The target is a DUF2019 domain-containing protein from Bacillaceae.

Target sequence: MDERVNKFKEIAKKRWEYLNNDDSTKGNKYYDELLSIAKDLHSENKLHELCVLLENENIGVQFESASKLLTLSIDKVVKTLETITEKKGTLPFSAKMTLRQWRAGNLKF

Starting nanobody, numbered sequentially along its chain: QLQLVESGGGLVQAGGSMRLSCAASRNIINYVMGWHRQAPGKQRELVAKILESSTSYADSVKGRFTISRDNTKNTVYLQMNSLKVEDTAVYYCAALDAAIAYYYWGQGTQVTVSS

Modelled complex:
């Protein structure tokens, strides 16, 4: 497992801690870092290694990994996002909007 | 690329009322809209947010402030009643791109509450 998978997990966890405490500056910074990691893994044909994170106990980690994995057309990815949307709050709402955009063909990596 | 422009700030007496407006450069139906404020020497804090039809408020403003949105005008409002000196701050409109949880900010409008 690439070391960047653990890095992705740690950053995703921190991102949602900051977003839940209304620190959007850190939230935006960490989004950029997560996207950079995902792009690097994708360019090396390793993006699928994020799949282990779909089962992480932290729903922020689940959301961030699932969002980046949508391009691989894996059924488990969509199911993970659907489960998150069953709850209320900003993160579940983000999952709902991600699925809506993906199904409409509008979502880019 | 989403642009937010606040208006409606100014000077008001304690106990008075004021309404802030935030005009967005495009449709806001898919954004989580909010108001934040920053008092001198303090950190920016969330005041109110609106997620679909659900609203949420800081404890310090509950019962006094109301957030609302008019999607046909791409505008978000903050109605502020029973204003206190401690409400003095620069008020910022925020928009969350919900799909990626990414924030956009306005430049802010000053609210000054005099005793």
């Amino acid at each position: 497992m690439d070391e960047r998978v653990n890095k992705f997990k740690e950053i995703a966890k921190k991102r949602w801690e900051y977003l839940n405490n209304d620190d959007s500056t850190k939230g935006n910074k960490y989004y950029d870092e997560l996207l950079s990691i995902a792009k690097d893994l994708h360019s090396e044909n390793k993006l699928h290694e994020l799949c282990v994170l779909l089962e992480n106990e932290n729903i922020g980690v689940q959301f961030e990994s699932a969002s980046k994995l949508l391009t691989l057309s894996i059924d488990k990815v969509v199911k993970t996002l659907e489960t998150i949307t069953e709850k209320k709050g900003t993160l579940p709402f983000s999952a709902k909007m991600t699925l809506r955009q993906w199904r409409a063909g509008n979502l880019k990596f | 690329q989403l642009q937010l422009v606040e208006s409606g700030g100014g000077l008001v007496q304690a106990g008075g009322s004021m309404r802030l407006s935030c005009a967005a450069s495009r449709n806001i139906i898919n954004y989580v809209m909010g108001w934040h404020r920053q008092a001198p020497g303090k950190q920016r804090e969330l005041v109110a947010k609106i997620l679909e039809s659900s609203t949420s408020y800081a404890d310090s403003v509950k019962g006094r402030f109301t957030i609302s949105r008019d999607n046909t005008k791409n505008t978000v409002y903050l109605q502020m009643n029973s204003l206190k000196v401690e409400d003095t701050a620069v008020y910022y409109c925020a928009a969350l791109d919900a799909a990626i949880a990414y924030y956009y900010w306005g430049q802010g409008t000053q609210v000054t509450v005099s005793s």

All structures and binding effects here are computed rather than measured, and may be mistaken.

## Step 1: Asparagine at 102

Q: Tyr102, in the binder's CDR3 loop, lies against target Asn28 and Tyr31. What does changing Tyr102 to Asn do?

A: The variant is inferior by the score, so the starting design remains the current lead. Asn102 touches the same two residues and adds a hydrogen bond to target Arg15, which apparently does not make up for losing the broad aromatic ring.

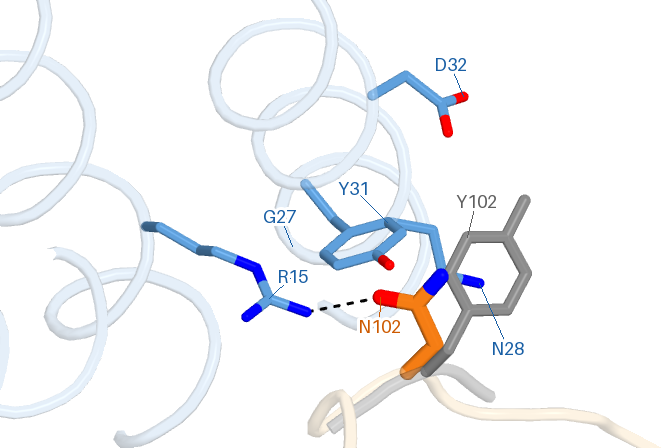
Tyr102 to Asn, with the old side chain gray, the new one orange, and target Arg15, Asn28, Tyr31 and Asp32 blue. The close-ups each come from a single predicted structure, whose polar contacts are dashed; only those that persist from model to model count as bonds in the text.

## Step 2: Threonine at 100

Q: Ile100 in CDR3 touches target Tyr31 and makes a backbone hydrogen bond to target Arg15. How does Ile100 to Thr fare?

A: It is far superior by the score and becomes the current lead. Thr100 keeps both contacts. Nearby, binder Tyr102 now touches and hydrogen bonds to target Asp32, and binder Ala99 settles against target Thr98. Binder Val32 and Glu52 lose touch with target Phe93, and Glu52 loses its salt bridge to target Lys96. The smaller, more polar side chain may let CDR3 seat better, outweighing those losses.

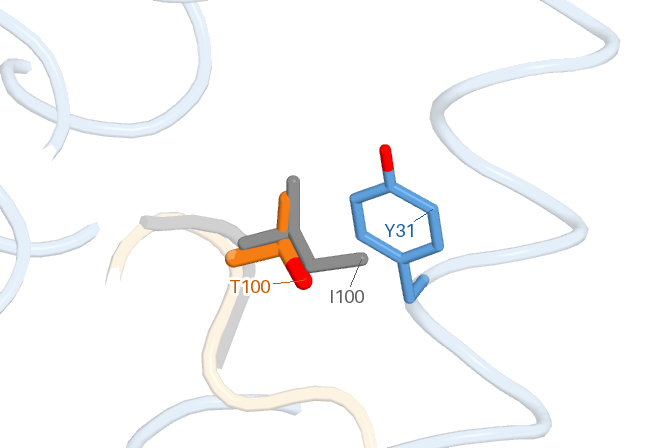
Ile100 to Thr beside target Tyr31.

## Step 3: Positions 101 and 102

Q: In CDR3, Ala101 touches target Trp16 and has a backbone hydrogen bond to target Arg15, while Tyr102 meets target Asn28, Tyr31 and Asp32. What about Ala101 to Gln with Tyr102 to Asn?

A: The pair underperforms badly in silico and is dropped. No reliable binding arrangement is predicted. Crowding near Trp16 and loss of the ring are both plausible causes, but their shares cannot be separated.

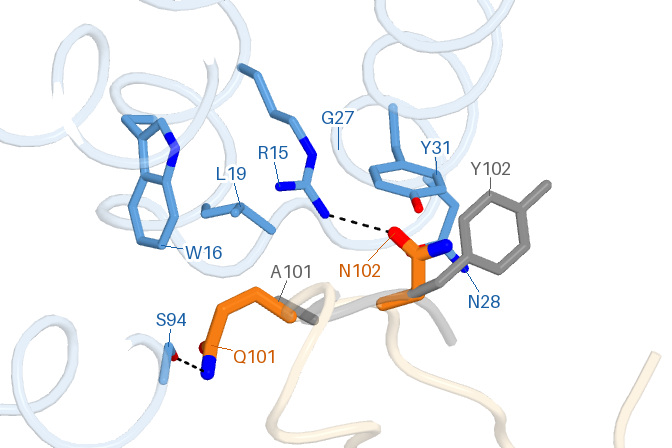
Ala101 to Gln and Tyr102 to Asn near target Arg15, Trp16, Asn28 and Tyr31.

## Step 4: Positions 102 and 103

Q: Binder Tyr102 covers target Asn28, Tyr31 and Asp32. Its CDR3 neighbor Tyr103 touches target Ser24 and forms a backbone hydrogen bond to target Asn28. What follows from Tyr102 to Ser with Tyr103 to Gln?

A: This is expected to be a much weaker binder, and both tyrosines stay. The variant cannot be placed on the target with confidence. Removing two adjacent rings probably strips away much of the loop's contact surface.

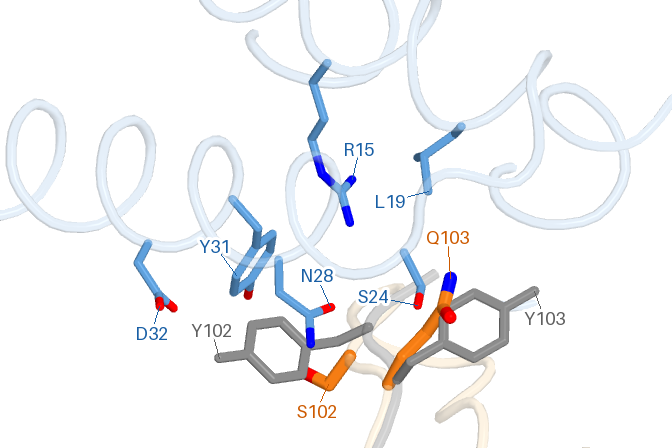
Tyr102 to Ser and Tyr103 to Gln, laid onto the earlier design's pose, near target Leu19, Ser24, Asn28, Tyr31 and Asp32.

## Step 5: Threonine at 102

Q: What if the only change is Tyr102 to Thr, at the binder position facing target Asn28, Tyr31 and Asp32?

A: It is far inferior to the current lead by the score, and its placement is uncertain. Threonine has a hydroxyl too, but is presumably too short to cover Tyr31 and reach Asp32.

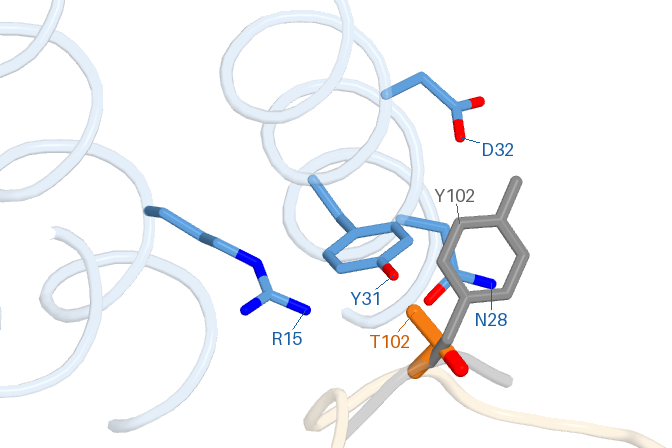
Tyr102 to Thr with target Arg15, Asn28, Tyr31 and Asp32.

## Step 6: Methionine at 102

Q: Against the same target residues, Asn28, Tyr31 and Asp32, how does the binder change Tyr102 to Met compare?

A: It is predicted to destabilize the complex greatly and is set aside. Again, no dependable pose emerges. Methionine is long and hydrophobic, but likely a poor substitute for a rigid ring tipped with a hydrogen bond donor.

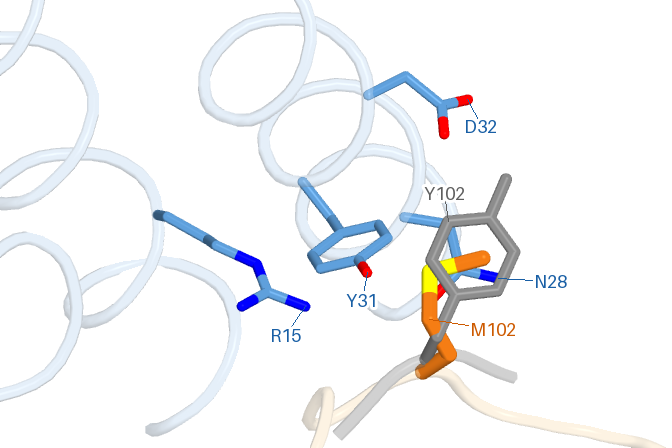
Tyr102 to Met with target Arg15, Asn28, Tyr31 and Asp32.

## Step 7: Positions 53 and 96

Q: Neither Ser53 in CDR2 nor Leu96 in CDR3 touches the target consistently. What comes of Ser53 to Thr with Leu96 to Arg?

A: The variant is expected to be a much stronger binder, and both changes enter the current lead. Arg96 hydrogen bonds to target Ser94 and the backbone of target Thr90, while Val32 in CDR1 regains contact with target Phe93. Thr53 still has no regular partner. Arginine's long reach and hydrogen bond donors offer a plausible explanation, though neither change is tested alone.

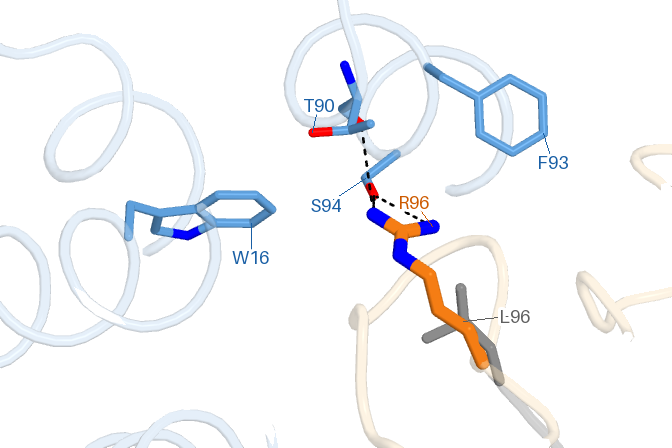
Leu96 to Arg near target Trp16, Thr90, Phe93 and Ser94.

## Step 8: Histidine at 102

Q: Binder Tyr102 still rests against target Asn28, Tyr31 and Asp32, hydrogen bonding to the last. What is the effect of Tyr102 to His?

A: It underperforms the current lead by a wide margin in silico. His102 keeps the contacts with Asn28 and Tyr31 but loses Asp32 entirely. This suggests that an aromatic ring is not enough, and that tyrosine's reach to the carboxylate matters.

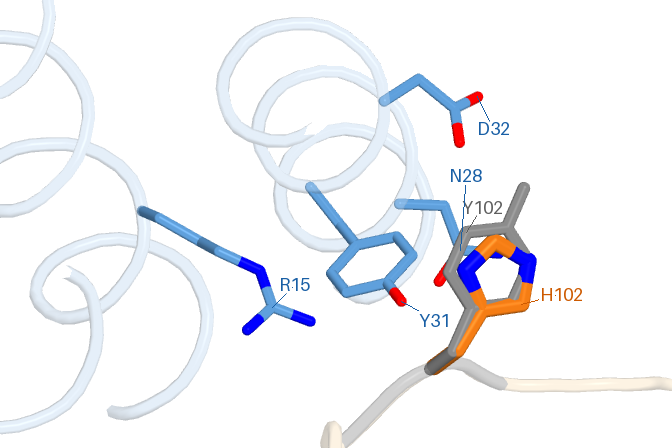
Tyr102 to His with target Arg15, Asn28, Tyr31 and Asp32.

## Step 9: Phenylalanine at 51

Q: Leu51 in CDR2 leans against target Phe93. What happens with Leu51 to Phe?

A: The change is predicted to stabilize the complex and joins the current lead. Phe51 keeps the contact with Phe93 and also reaches target Met97. The larger ring probably covers more of this hydrophobic patch on the target helix.

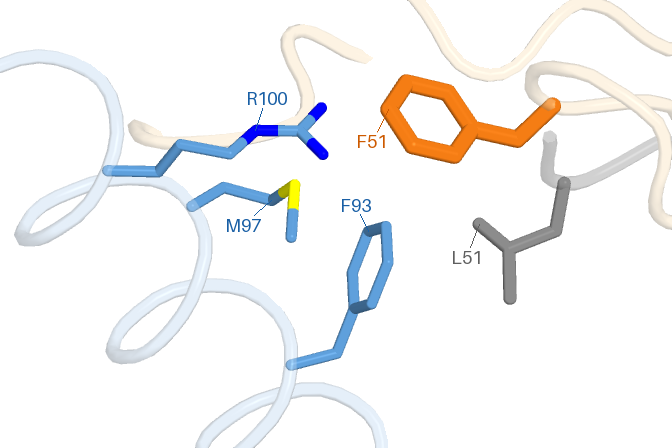
Leu51 to Phe near target Phe93, Met97 and Arg100.

## Step 10: Aspartate at 52

Q: Glu52 in CDR2 now forms a salt bridge with target Arg100. How does Glu52 to Asp compare?

A: It is about level by the score, so the current lead keeps Glu52. The shorter Asp52 makes no lasting contact with the target. The salt bridge seems to contribute little, as is common for charge pairs exposed to water.

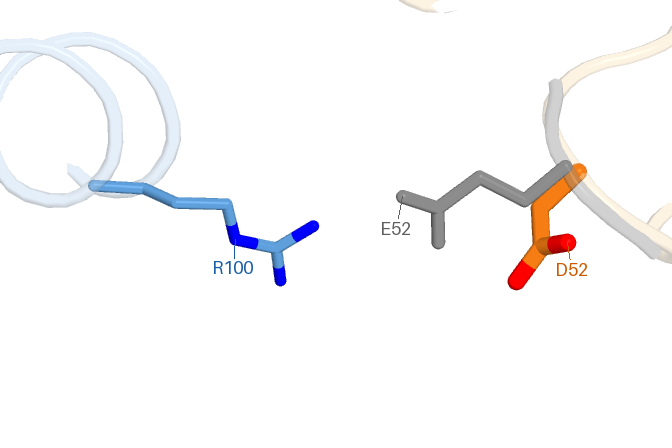
Glu52 to Asp beside target Arg100.

## Step 11: Positions 52 and 99

Q: Binder Glu52 pairs with target Arg100. Ala99 in CDR3 touches target Met97 and Thr98, with a backbone hydrogen bond to the latter. What does Glu52 to Asp do together with Ala99 to Thr?

A: The combination is far inferior by the score and is not kept. Thr99 adds contacts with target Gln101 and Leu107 but loses the backbone bond. Asp52 now touches target Phe93 and pairs with target Lys96.

Elsewhere, binder Phe51 trades target Met97 for Gly89 and Thr90, binder Arg96 swaps its hydrogen bond with target Ser94 for one with Thr90, and binder Tyr102 loses its bond to target Asp32. The whole interface appears to shift. Since Glu52 to Asp alone is neutral, the cause is likely Thr99 or the pairing.

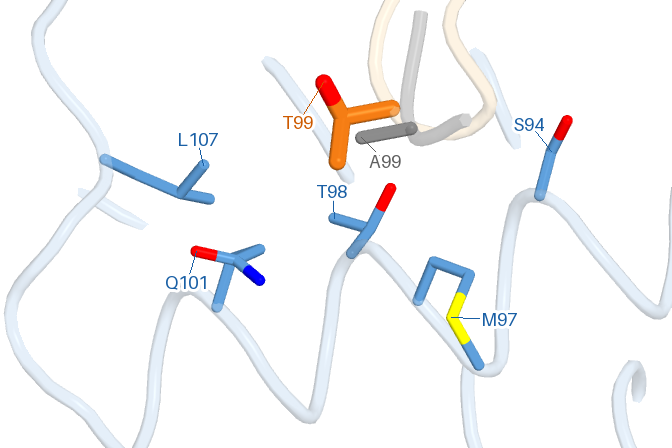
Ala99 to Thr among target Met97, Thr98, Gln101 and Leu107.

## Step 12: Glycine at 99

Q: Binder Ala99 sits against target Met97 and Thr98. What does removing its methyl group, Ala99 to Gly, do?

A: Predicted binding is about the same, and Ala99 stays. Gly99 gives up the packing but retains the backbone hydrogen bond to Thr98, suggesting that the methyl group adds little.

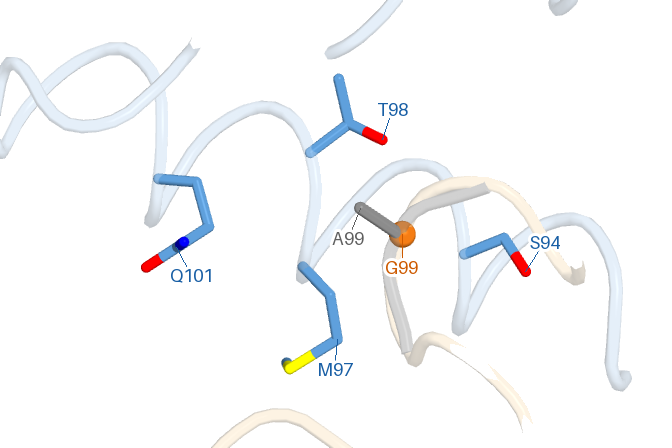
Ala99 to Gly near target Ser94, Met97, Thr98 and Gln101.

## Step 13: Positions 52 and 98

Q: Binder Glu52 bridges to target Arg100. Ala98 in CDR3 nestles against target Phe93 and Met97, with a backbone hydrogen bond to target Ser94. What results from Glu52 to Arg with Ala98 to Asn?

A: The variant is expected to be a weaker binder than the current lead. Arg52 puts a positive charge near target Arg100. Asn98 keeps both hydrophobic contacts and hydrogen bonds to target Gln101, but the bond to Ser94 disappears, and binder Phe51 loses target Met97. Charge repulsion, crowding at position 98, or both may be responsible.

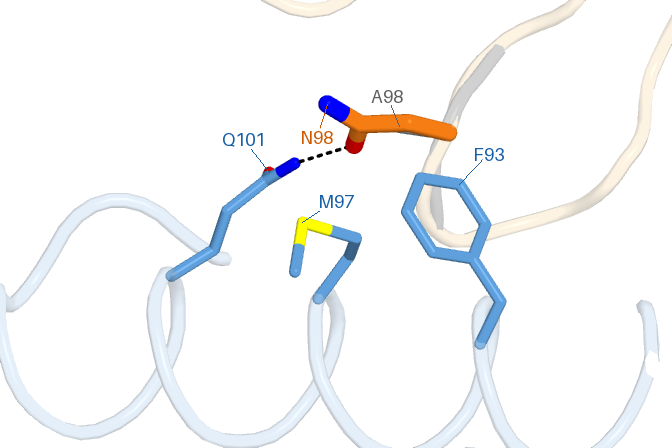
Ala98 to Asn near target Phe93, Met97 and Gln101.

## Step 14: Isoleucine at 51

Q: Binder Phe51 spans target Phe93 and Met97. How does Phe51 to Ile fare?

A: It underperforms in silico, so Phe51 stays. Like the earlier leucine, Ile51 touches only Phe93. Both aliphatic residues fall short of phenylalanine, supporting the idea that reaching Met97 is useful.

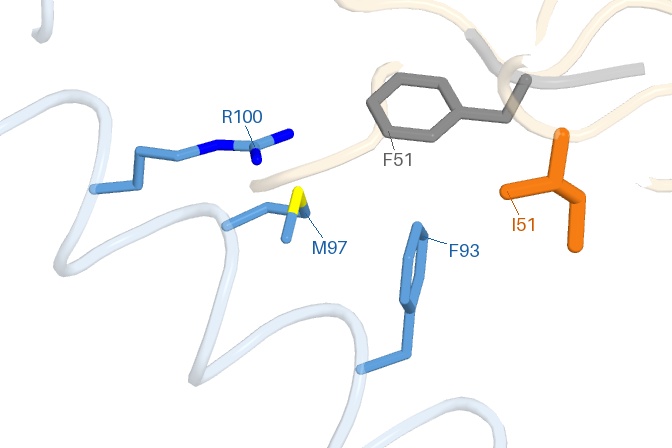
Phe51 to Ile near target Phe93, Met97 and Arg100.

## Step 15: Isoleucine at 99

Q: Binder Ala99 contacts target Met97 and Thr98. What is the effect of Ala99 to Ile?

A: The two designs perform about equally in silico, leaving the current lead in place. Ile99 keeps those contacts and adds target Gln101, but lacks the backbone bond to Thr98. Binder Arg96 gains packing against target Thr90 and loses its hydrogen bond to target Ser94.

Added packing may offset the lost bonds. Isoleucine branches like threonine, so neither branching nor the missing backbone bond alone explains step 11.

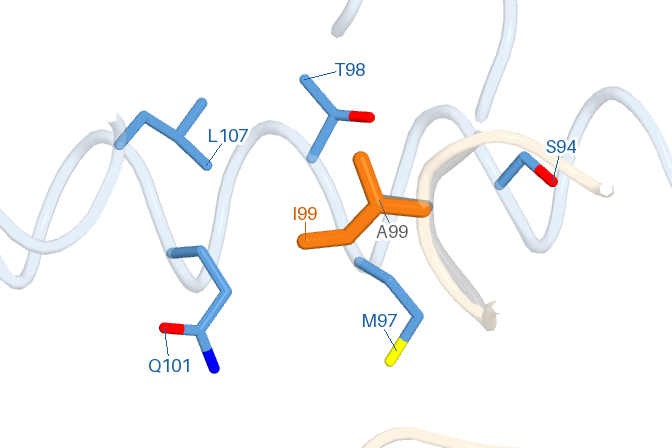
Ala99 to Ile among target Met97, Thr98, Gln101 and Leu107.

## Step 16: The tyrosine pair

Q: Binder Tyr102 meets target Asn28, Tyr31 and Asp32. Binder Tyr103 touches target Leu19 and Ser24, with a backbone hydrogen bond to Asn28. What about Tyr102 to Thr with Tyr103 to Asn?

A: The pair is predicted to destabilize the complex and is dropped. Thr102 touches only Tyr31, while Asn103 retains Ser24 and the backbone bond but loses Leu19. Reduced coverage is the likely cost. The contacts do not explain why the penalty is milder than for Tyr102 to Thr alone, although that change starts from an earlier lead.

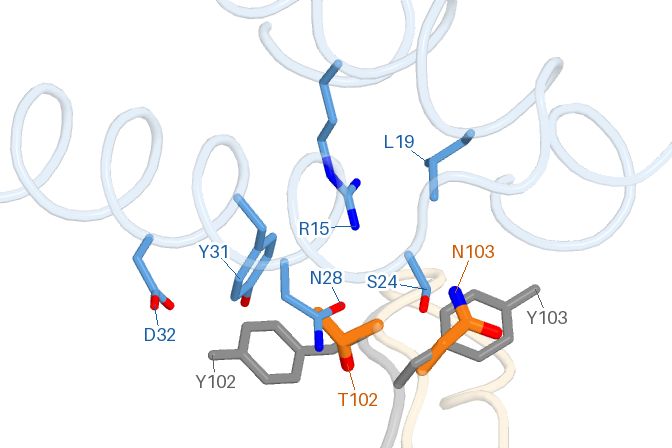
Tyr102 to Thr and Tyr103 to Asn near target Leu19, Ser24, Asn28, Tyr31 and Asp32.

## Step 17: Proline at 99

Q: Binder Ala99 touches target Met97 and Thr98 and has a backbone hydrogen bond to Thr98. What does Ala99 to Pro do?

A: Predicted stability is essentially unchanged, and the current lead stands. Pro99 preserves all these contacts, and Asn30 in CDR1 gains a hydrogen bond to target Gln101. The loop's shape apparently accommodates proline's rigid ring.

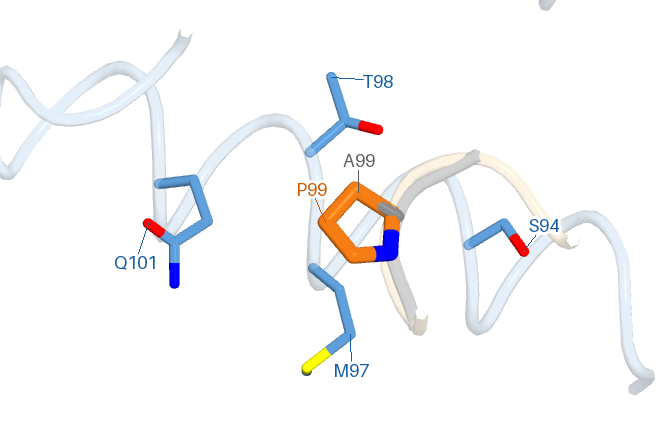
Ala99 to Pro near target Ser94, Met97, Thr98 and Gln101.

## The resulting design

The best design overall is the one from step 9, carrying Leu51 to Phe, Ser53 to Thr, Leu96 to Arg and Ile100 to Thr. It is far superior to the start by the score, and its interface is predicted with confidence.

Final sequence: QLQLVESGGGLVQAGGSMRLSCAASRNIINYVMGWHRQAPGKQRELVAKIFETSTSYADSVKGRFTISRDNTKNTVYLQMNSLKVEDTAVYYCAARDAATAYYYWGQGTQVTVSS

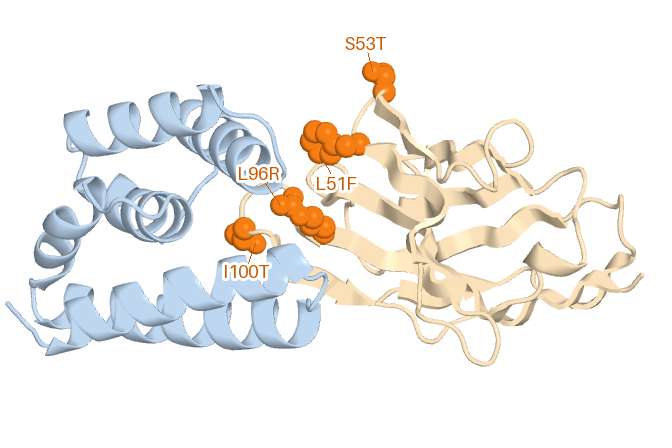
The whole final complex, with the target pale blue, the binder pale orange, and side chains that differ from the start as orange spheres.

## What this target wants

The predictions favor an interface carried mainly by CDR3. Binder position 102 prefers tyrosine, whose ring lies against target Asn28 and Tyr31 while it hydrogen bonds to target Asp32. Threonine is favored over isoleucine at binder position 100. Binder Arg96, tested only alongside Thr53, supplies hydrogen bonds to target Thr90 and Ser94. In CDR2, the preference is for an aromatic ring at 51 that spans target Phe93 and Met97.

The predictions also support keeping the small binder residues Ala98 and Ala101 and the aromatic Tyr103, though that evidence comes only from paired changes. Binder position 99 accepts alanine, glycine, isoleucine or proline, and position 52 accepts either acidic residue. The changes to avoid in the binder, by these predictions, are replacing Tyr102, placing leucine or isoleucine at 51, combining Asp52 with Thr99, and combining Arg52 with Asn98.